Biochemist: The target is a zinc-finger domain-containing protein from Saccharomonospora, with this sequence: MQRYLWQQAEGRRHAYDTARNPSPRAGESFTALCGQTVAPAPEDMIAGLWLAPTCHACEFQLAARVGWSRSELHRLRISQEGSTA

The starting antibody Fv, numbered sequentially along its heavy chain (HC) and its light chain (LC), is: VH: QVQLQESGPGLVKPSETLSLTCTVSGGYVGLFSYSWGWIRQPPGKGLEWIGSIYAIGTTNYNPSLKSRVTISVDTSKNQFSLKMNSMTAADTAVYYCARGPLYVNREGGIYQSRVLDYWGQGTLVTVSS VL: QSALTQPPSVSGAPGQRVAISCTGSSANIGDGNYVHWYQQLPRTAPKLLIYGNSNRPSGVPDRFSGSQSGTSASLVITGLQPEDEADYFCQSFDNKSNTVVFGTGTKVTVL

The predicted pose of the binder on its target:
């Protein structure tokens, strides 16, 4: 079981810590790595929204937690600032 | 738009190592929310998954190829790569790279979507003397 | 090891309906094992057509639809157009072998 997993909620794919919540359910709030508390809707539990945008703050927090170097975190942040391109 | 482009030699001699690179543009290979995969297709045949790599360093390989395949990521060049040792004529194929959004199943099991939402255009690799 | 079986070919006239089956097992279709479909036009790369059994990504016409029942899945094309002439592959994940598996492929011919 991976420690950090991705769950769609409120328009974005958010990362969460499975040690705190192993399986978020529809209607059940969970705290994402970005610090937001979000709740999946029933629609978020089906495959139709699996291509939703990624929460950038969750990406950054996950990289930091798994010990990415300062230069790798910098490249990640630059990629997020340019992602609208 | 995310775009993927394969590059590498089109001709490989038997017993040598294939080395291919996939360059990602309009996106970033270091995103933890995606996996990066290699798939091949012998001429006129079906698709065969070779393997995938996740940004956290986890790899997953087709068991039939695992002993001779290595997939790696270079975040500084925004690329991921395939090395396949001991090539034979049976390895002649078009090789594709592809991206897969990571999603873990719901409802008490570990089922991943494993969907491949963007593919490169493919590169033909011929194994011949 | 193709784990998913598809008919080698199907054909139809423009405007007609064709269906492509994808047959697997309890290890790879159903109960959280989703089926995706790819369209491969002649001499091009595969393109995602249907994902998660029945969802269309942006830009895919609604004449393409997918479904799953038991250990089988189906892709249906209604209002068949000449540009639909292509190879179609289903794909899932086999949780016994821990592998991504593709179907054997189906050539759609527009008469």
């Amino acid at each position: 079981m991976q420690r950090y997993l991705w769950q769609q909620a409120e328009g974005r794919r958010h990362a969460y810590d499975t040690a705190r919540n192993p399986s978020p359910r529809a209607g059940e709030s969970f705290t994402a790595l970005c610090g937001q508390t979000v709740a999946p809707a029933p629609e978020d539990m089906i495959a139709g929204l699996w291509l939703a945008p990624t929460c950038h703050a969750c990406e950054f927090q996950l990289a930091a937690r798994v010990g990415w170097s300062r230069s790798e975190l910098h490249r990640l942040r630059i990629s997020q600032e340019g992602s609208t391109a | 738009q995310v775009q993927l482009q394969e590059s590498g030699p089109g001709l490989v001699k038997p017993s040598e190592t294939l080395s291919l690179t996939c360059t990602v543009s309009g996106g970033y290979v270091g995103l933890f929310s995606y996996s990066w995969g290699w798939i091949r297709q012998p001429p006129g045949k079906g698709l065969e998954w070779i393997g995938s790599i996740y940004a956290i360093g986890t790899t997953n390989y087709n068991p039939s190829l695992k002993s001779r395949v290595t997939i790696s990521v270079d975040t500084s060049k925004n690329q991921f790569s395939l090395k396949m040792n001991s090539m034979t004529a049976a390895d002649t194929a078009v090789y594709y790279c592809a991206r897969g959004p990571l999603y873990v199943n719901r409802e008490g099991g570990i089922y991943q979507s494993r969907v491949l939402d963007y593919w490169g255009q493919g590169t033909l690799v011929t194994v011949s003397s | 090891q193709s784990a998913l079986t598809q008919p080698p070919s199907v054909s139809g006239a423009p405007g007609q309906r064709v269906a492509i089956s994808c047959t697997g097992s309890s290890a790879n279709i159903g109960d959280g094992n989703y089926v995706h479909w790819y369209q491969q036009l002649p001499r091009t790369a595969p393109k995602l057509l249907i994902y998660g059994n029945s969802n269309r990504p942006s830009g895919v016409p609604d004449r393409f639809s997918g479904s799953q029942s038991g250990t089988s899945a189906s892709l249906v094309i209604t209002g068949l157009q000449p540009e639909d002439e292509a190879d179609y592959f289903c794909q899932s994940f086999d949780n016994k072998s821990n592998t991504v598996v593709f179907g054997t492929g189906t050539k759609v011919t527009v008469l």

Structural biologist: Every structure and outcome here is a computed prediction, not an assay result.

Biochemist: How does HC Y28->Q + HC R106->K + HC I110->L + HC D117->T affect complex formation?

Structural biologist: It is predicted to be disfavoured. In the starting design, our baseline, HC Y28 lies against target R75, L76 and S79, and HC R106 hydrogen-bonds to target S23; the other two contribute little contact. Losing the aromatic ring may matter, but the variant cannot be placed reliably, and no mutation can be singled out.

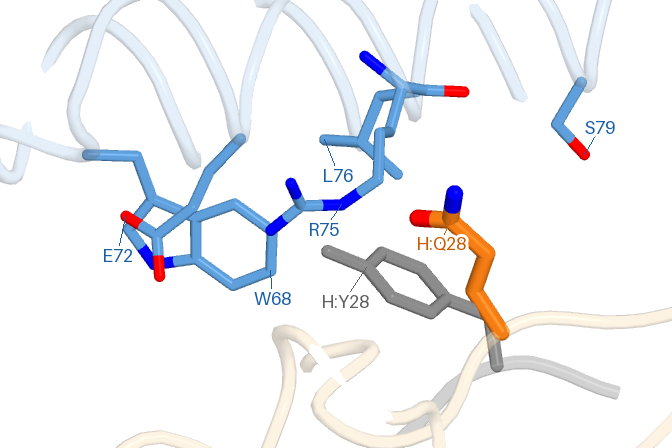
HC Y28->Q near target R75, L76 and S79, with the old side chain gray, the new one orange and target residues blue. Dashes in these pictures mark polar contacts in a single prediction; the text counts only contacts that most of the models share.

Biochemist: Would HC Y34->F + HC Y103->T + HC S113->R + LC Y51->E disrupt binding?

Structural biologist: Yes, predicted binding is severely disrupted. In the baseline, HC Y34 hydrogen-bonds to target R13, HC Y103 and HC S113 meet target W50, and LC Y51 touches target L51 while bonding to the target G48 backbone. No dependable pose emerges, though new charges beside those nonpolar residues plausibly fit poorly.

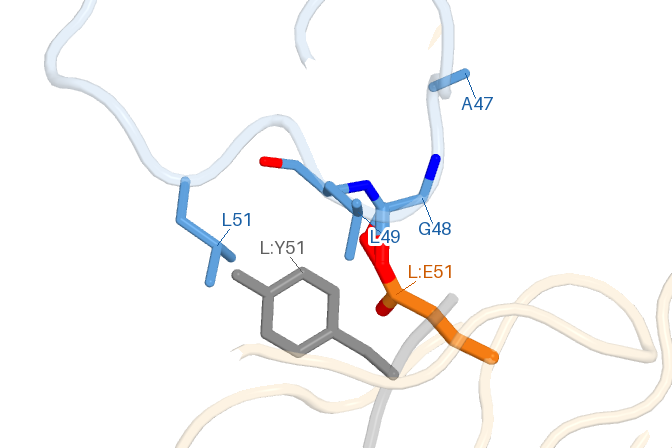
LC Y51->E beside target A47, G48, L49 and L51.

Biochemist: Up, down or flat: where does binding go with HC G30->R + HC F32->L + HC L102->V + HC D117->Q?

Structural biologist: Sharply up, in the prediction, and this becomes the baseline. In CDR-H1, where glycine only grazed target W68, HC R30 rests against that ring and forms a salt bridge with target E72. HC L32 keeps target L62, V66 and the backbone bond to W6, giving up E59, A63 and W68. In CDR-H3, HC V102 loses a backbone bond to target R13, while HC Q117 settles against target L51. The pose shifts, bringing HC Y28 and HC L31 onto target W68. This variant alone cannot apportion the credit.

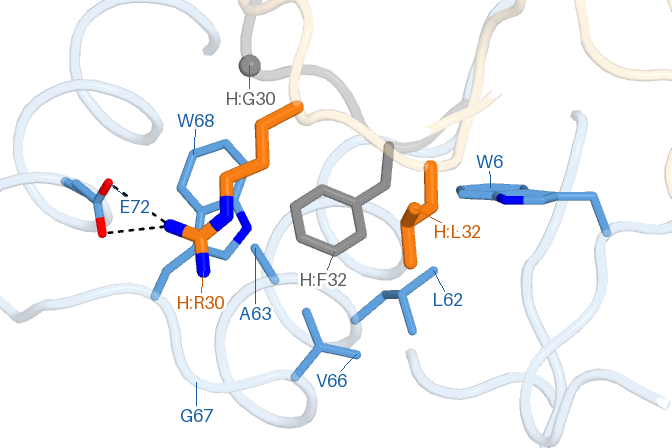
HC F32->L and HC G30->R among target W6, L62, V66, W68 and E72.

Biochemist: Would you expect the reversion HC L32->F to destabilise the complex?

Structural biologist: Yes, it is predicted to be greatly destabilised. Phenylalanine still reaches target L62 and V66, but the backbone bond to target W6 goes, the pose shifts and HC P101 leaves target R13. This isolates leucine's value; I infer that it fits this helical surface better than a bulky, rigid ring.

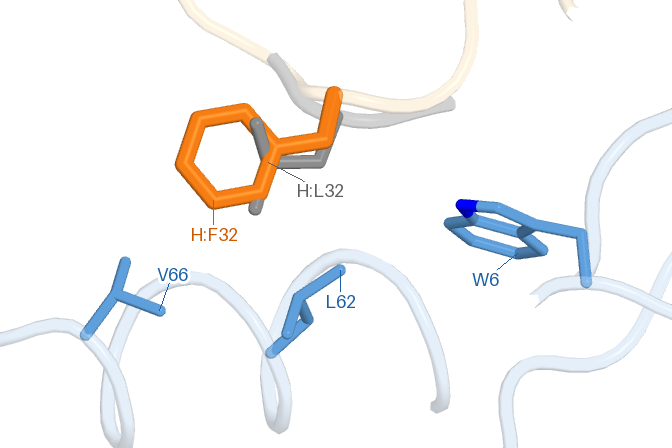
HC L32->F beside target W6, L62 and V66.

Biochemist: What happens to affinity with HC R30->W?

Structural biologist: Predicted affinity falls steeply. Arginine offers both a long chain to lay against target W68 and a positive tip for target E72. Tryptophan cannot make that salt bridge, a likely cost, although its own placement is uncertain.

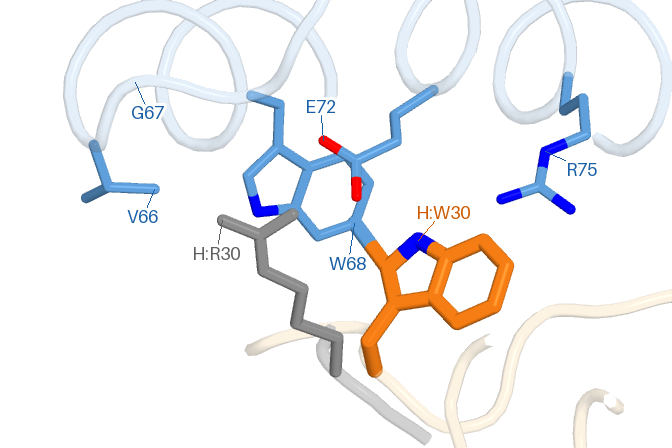
HC R30->W near target W68, E72 and R75.

Biochemist: Would HC P101->Y hurt the binder's grip?

Structural biologist: Yes, the modelled grip is much weaker. This CDR-H3 proline sits against target R13 and L51. Tyrosine keeps both, adding target W50 and a hydrogen bond to the target L51 backbone, so the contacts don't explain the loss. Perhaps proline's constrained backbone shapes the loop.

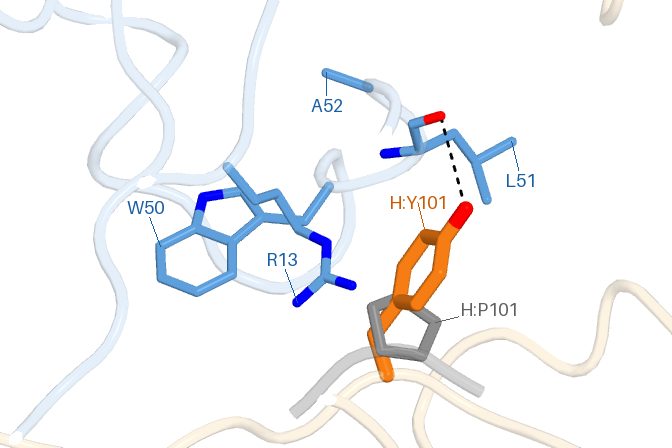
HC P101->Y beside target R13, W50 and L51.

Biochemist: What is your prediction for complex formation with HC S33->T?

Structural biologist: It is predicted to be strongly disfavoured. Serine nestles against target W6, bonding to target R13 through its backbone and target E59 through its hydroxyl. Threonine keeps a hydroxyl, so its extra methyl may crowd the site, but there is no trustworthy pose to confirm that.

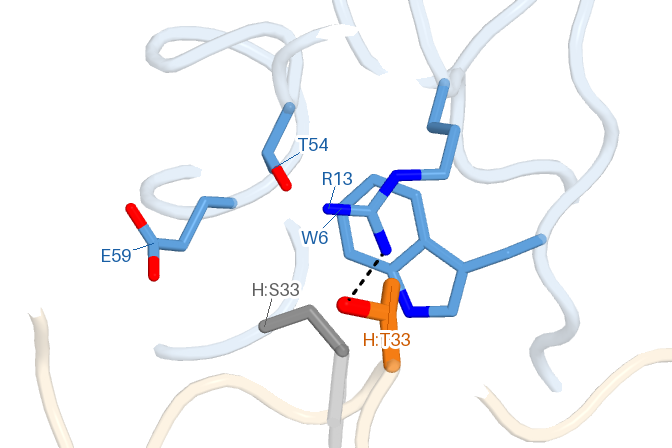
HC S33->T among target W6, R13, T54 and E59.

Biochemist: Would HC Y28->D disrupt binding?

Structural biologist: Yes, computed binding weakens. Tyrosine covers target W68 and L76, whereas aspartate only brushes W68, and HC L31 loses both residues too. New hydrogen bonds from HC L32 to target E59 and HC S33 to target T54 apparently don't compensate. A short, charged side chain seems ill suited to this hydrophobic patch.

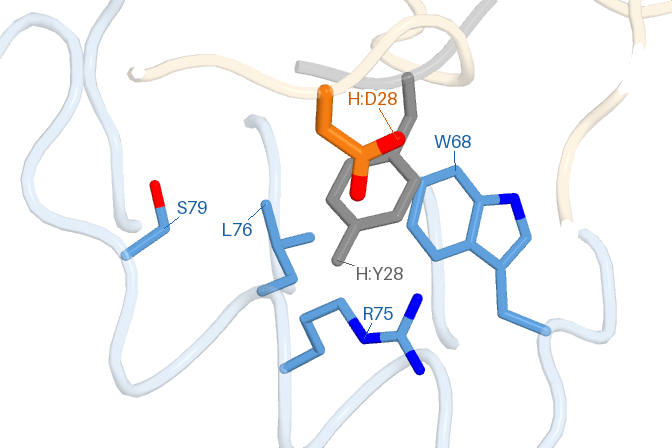
HC Y28->D near target W68, R75 and L76.

Biochemist: Up, down or flat for HC Y28->S + HC V29->F + HC R30->T + HC N60->Y?

Structural biologist: Predicted binding is far down. The variant removes the ring lying on target W68 and L76 and the charge paired with target E72, while HC V29 and HC N60 have no consistent contacts to lose. The first two losses are plausible causes, but the binding geometry is unresolved.

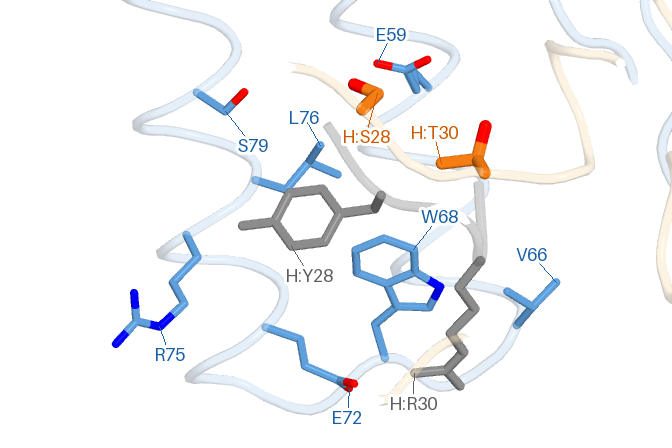
HC Y28->S and HC R30->T, overlaid on the baseline pose, near target W68, E72 and L76.

Biochemist: Would you expect LC N55->R to destabilise the complex?

Structural biologist: No, the complex is predicted to be stabilised, and the mutation joins the baseline. This CDR-L2 asparagine hardly reaches target L49, whereas the longer arginine lies against it. HC R106 also no longer sits close to the like-charged target R25. Better packing and less repulsion could both contribute.

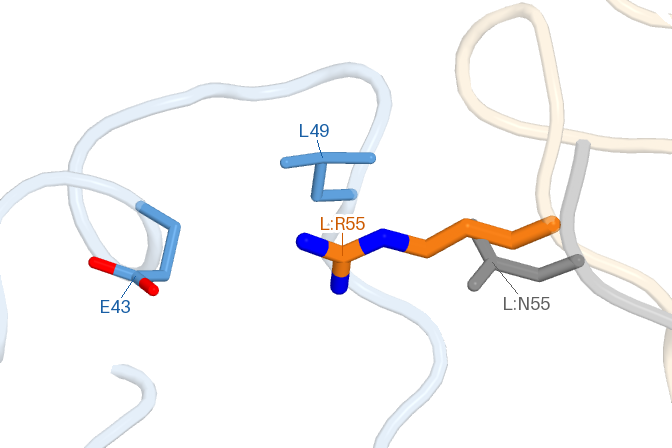
LC N55->R near target E43 and L49.

Biochemist: What happens to affinity when LC Y34->F is introduced?

Structural biologist: Modelled affinity falls. Either ring in CDR-L1 contacts target I46 and L49, so local packing doesn't explain it. Elsewhere, HC I110 loses target Q2 and HC R114 loses target A47, suggesting that the hydroxyl might help position CDR-H3.

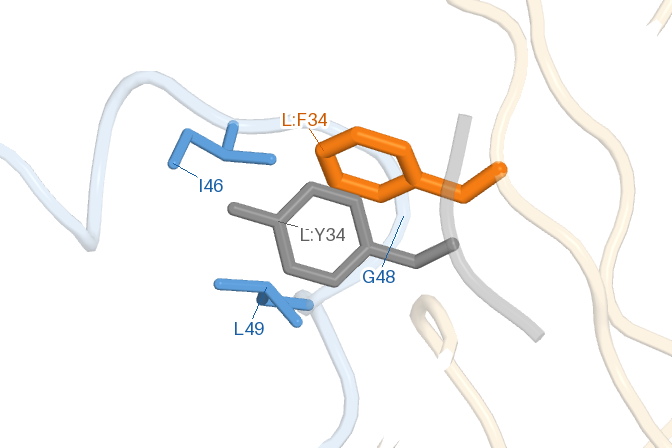
LC Y34->F beside target I46, G48 and L49.

Biochemist: Would HC Y28->L + HC Y34->D + HC G108->A + LC Y34->F hurt the grip?

Structural biologist: Yes, it is expected to weaken greatly. In the baseline, HC Y28 spans target W68, R75 and L76, HC Y34 hydrogen-bonds to target T54, and HC G108 skims target Q2 and L5. The LC mutation is already unfavourable alone; with no reliable pose, the others' shares remain unknown.

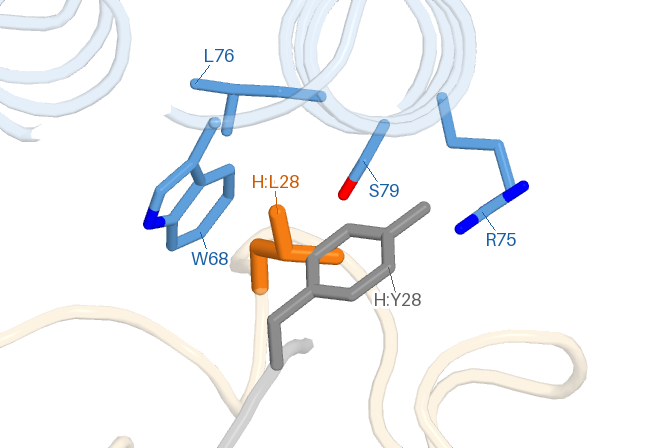
HC Y28->L near target W68, R75 and L76.

Biochemist: How does complex formation fare with HC L31->P + HC Y34->D + HC E107->G + HC Q117->E?

Structural biologist: It is predicted to be heavily disfavoured. HC L31 normally contacts target E59, W68 and L76, HC Y34 bonds to target T54, HC Q117 meets target L51, and HC E107 grazes target M1. Proline might distort CDR-H1, and the new carboxylates may be costly to bury, but the variant's placement is too uncertain to tell.

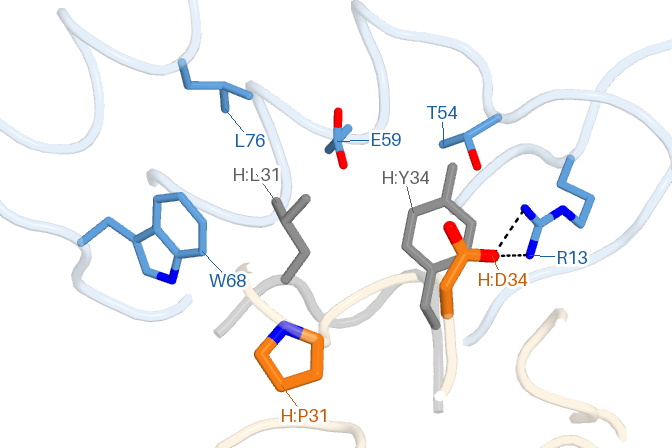
HC Y34->D and HC L31->P among target T54, E59, W68 and L76.

Biochemist: Would HC P101->W + HC I110->H + HC R114->T + LC Y51->V disrupt binding?

Structural biologist: Yes, the prediction is a major disruption. All four positions supply packing: HC P101 against target R13 and L51, HC I110 against target Q2, HC R114 against target A47, and LC Y51 against target L51. No clear pose results. An aromatic replacing the proline echoes the earlier tyrosine, though its effect isn't isolated here.

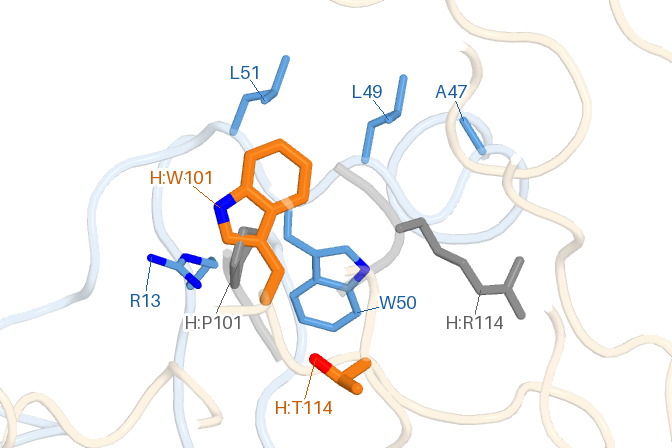
HC P101->W and HC R114->T near target R13, A47, W50 and L51.

Biochemist: Is binding up, down or flat with HC Y28->M + HC V102->F + HC R106->K + HC R114->L?

Structural biologist: Down by a lot, as computed. HC M28 retains target W68, R75 and L76, HC F102 gains a backbone bond to target R13, and HC K106 stays marginal at target S23. HC L114 loses target A47, and packing elsewhere on target Q2, R13 and L49 diminishes. Those scattered losses may outweigh the gains, including a salt bridge from HC R99 to target E81.

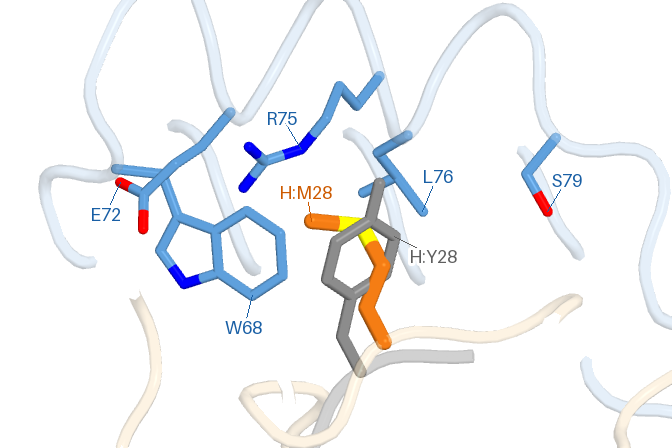
HC Y28->M beside target W68, R75 and L76.

Biochemist: With LC R55 now present, would HC L32->F destabilise the complex?

Structural biologist: Yes, a large destabilisation is again predicted. This time the backbone bond to target W6 survives, so its loss cannot be the common cause. Phenylalanine keeps target V66 but loses L62, while HC L31 leaves target L76 and HC S33 loses its bond to target E59. In both settings, the ring seems to unsettle other contacts.

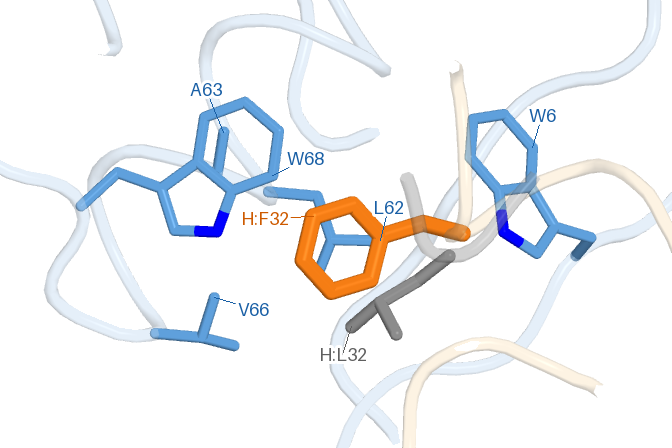
HC L32->F among target W6, L62, V66 and W68.

Biochemist: Which design comes out best overall?

Structural biologist: The one carrying HC G30->R + HC F32->L + HC L102->V + HC D117->Q + LC N55->R. It is predicted to bind far better than the start, with a confidently modelled interface. Its sequence is: VH: QVQLQESGPGLVKPSETLSLTCTVSGGYVRLLSYSWGWIRQPPGKGLEWIGSIYAIGTTNYNPSLKSRVTISVDTSKNQFSLKMNSMTAADTAVYYCARGPVYVNREGGIYQSRVLQYWGQGTLVTVSS VL: QSALTQPPSVSGAPGQRVAISCTGSSANIGDGNYVHWYQQLPRTAPKLLIYGNSRRPSGVPDRFSGSQSGTSASLVITGLQPEDEADYFCQSFDNKSNTVVFGTGTKVTVL

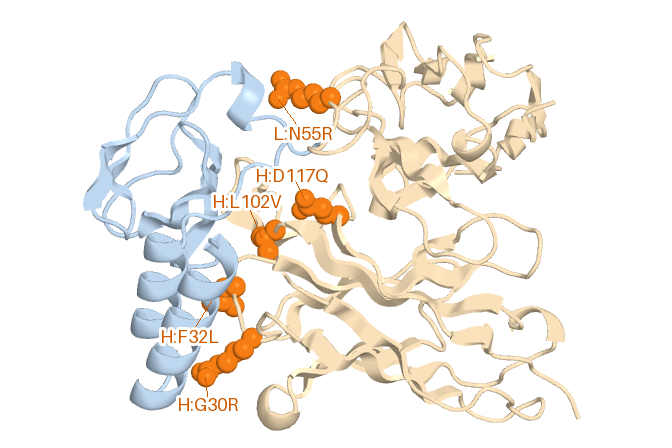
The whole final complex, with the target pale blue, the binder pale orange and side chains that differ from the start as orange spheres.

Biochemist: So what does this target want from a binder?

Structural biologist: The predictions favour a closely fitted CDR-H1: tyrosine at HC 28 and leucine at HC 31 over target W68 and L76, arginine at HC 30 pairing with target E72, leucine at HC 32 against target L62 and V66, and a small serine at HC 33 bonding to target R13 and E59.

They also favour covering the target loop from I46 to L51, with proline at HC 101, tyrosine at LC 34 and a long arginine at LC 55. HC R114, HC Q117 and LC Y51 add packing there, though their individual worth is untested.

They argue against aromatic replacements at HC 30, 32 and 101, aspartate at HC 28, threonine at HC 33 and removing the hydroxyl at LC 34. Even a conservative swap, or one that adds contacts, can lower predicted affinity.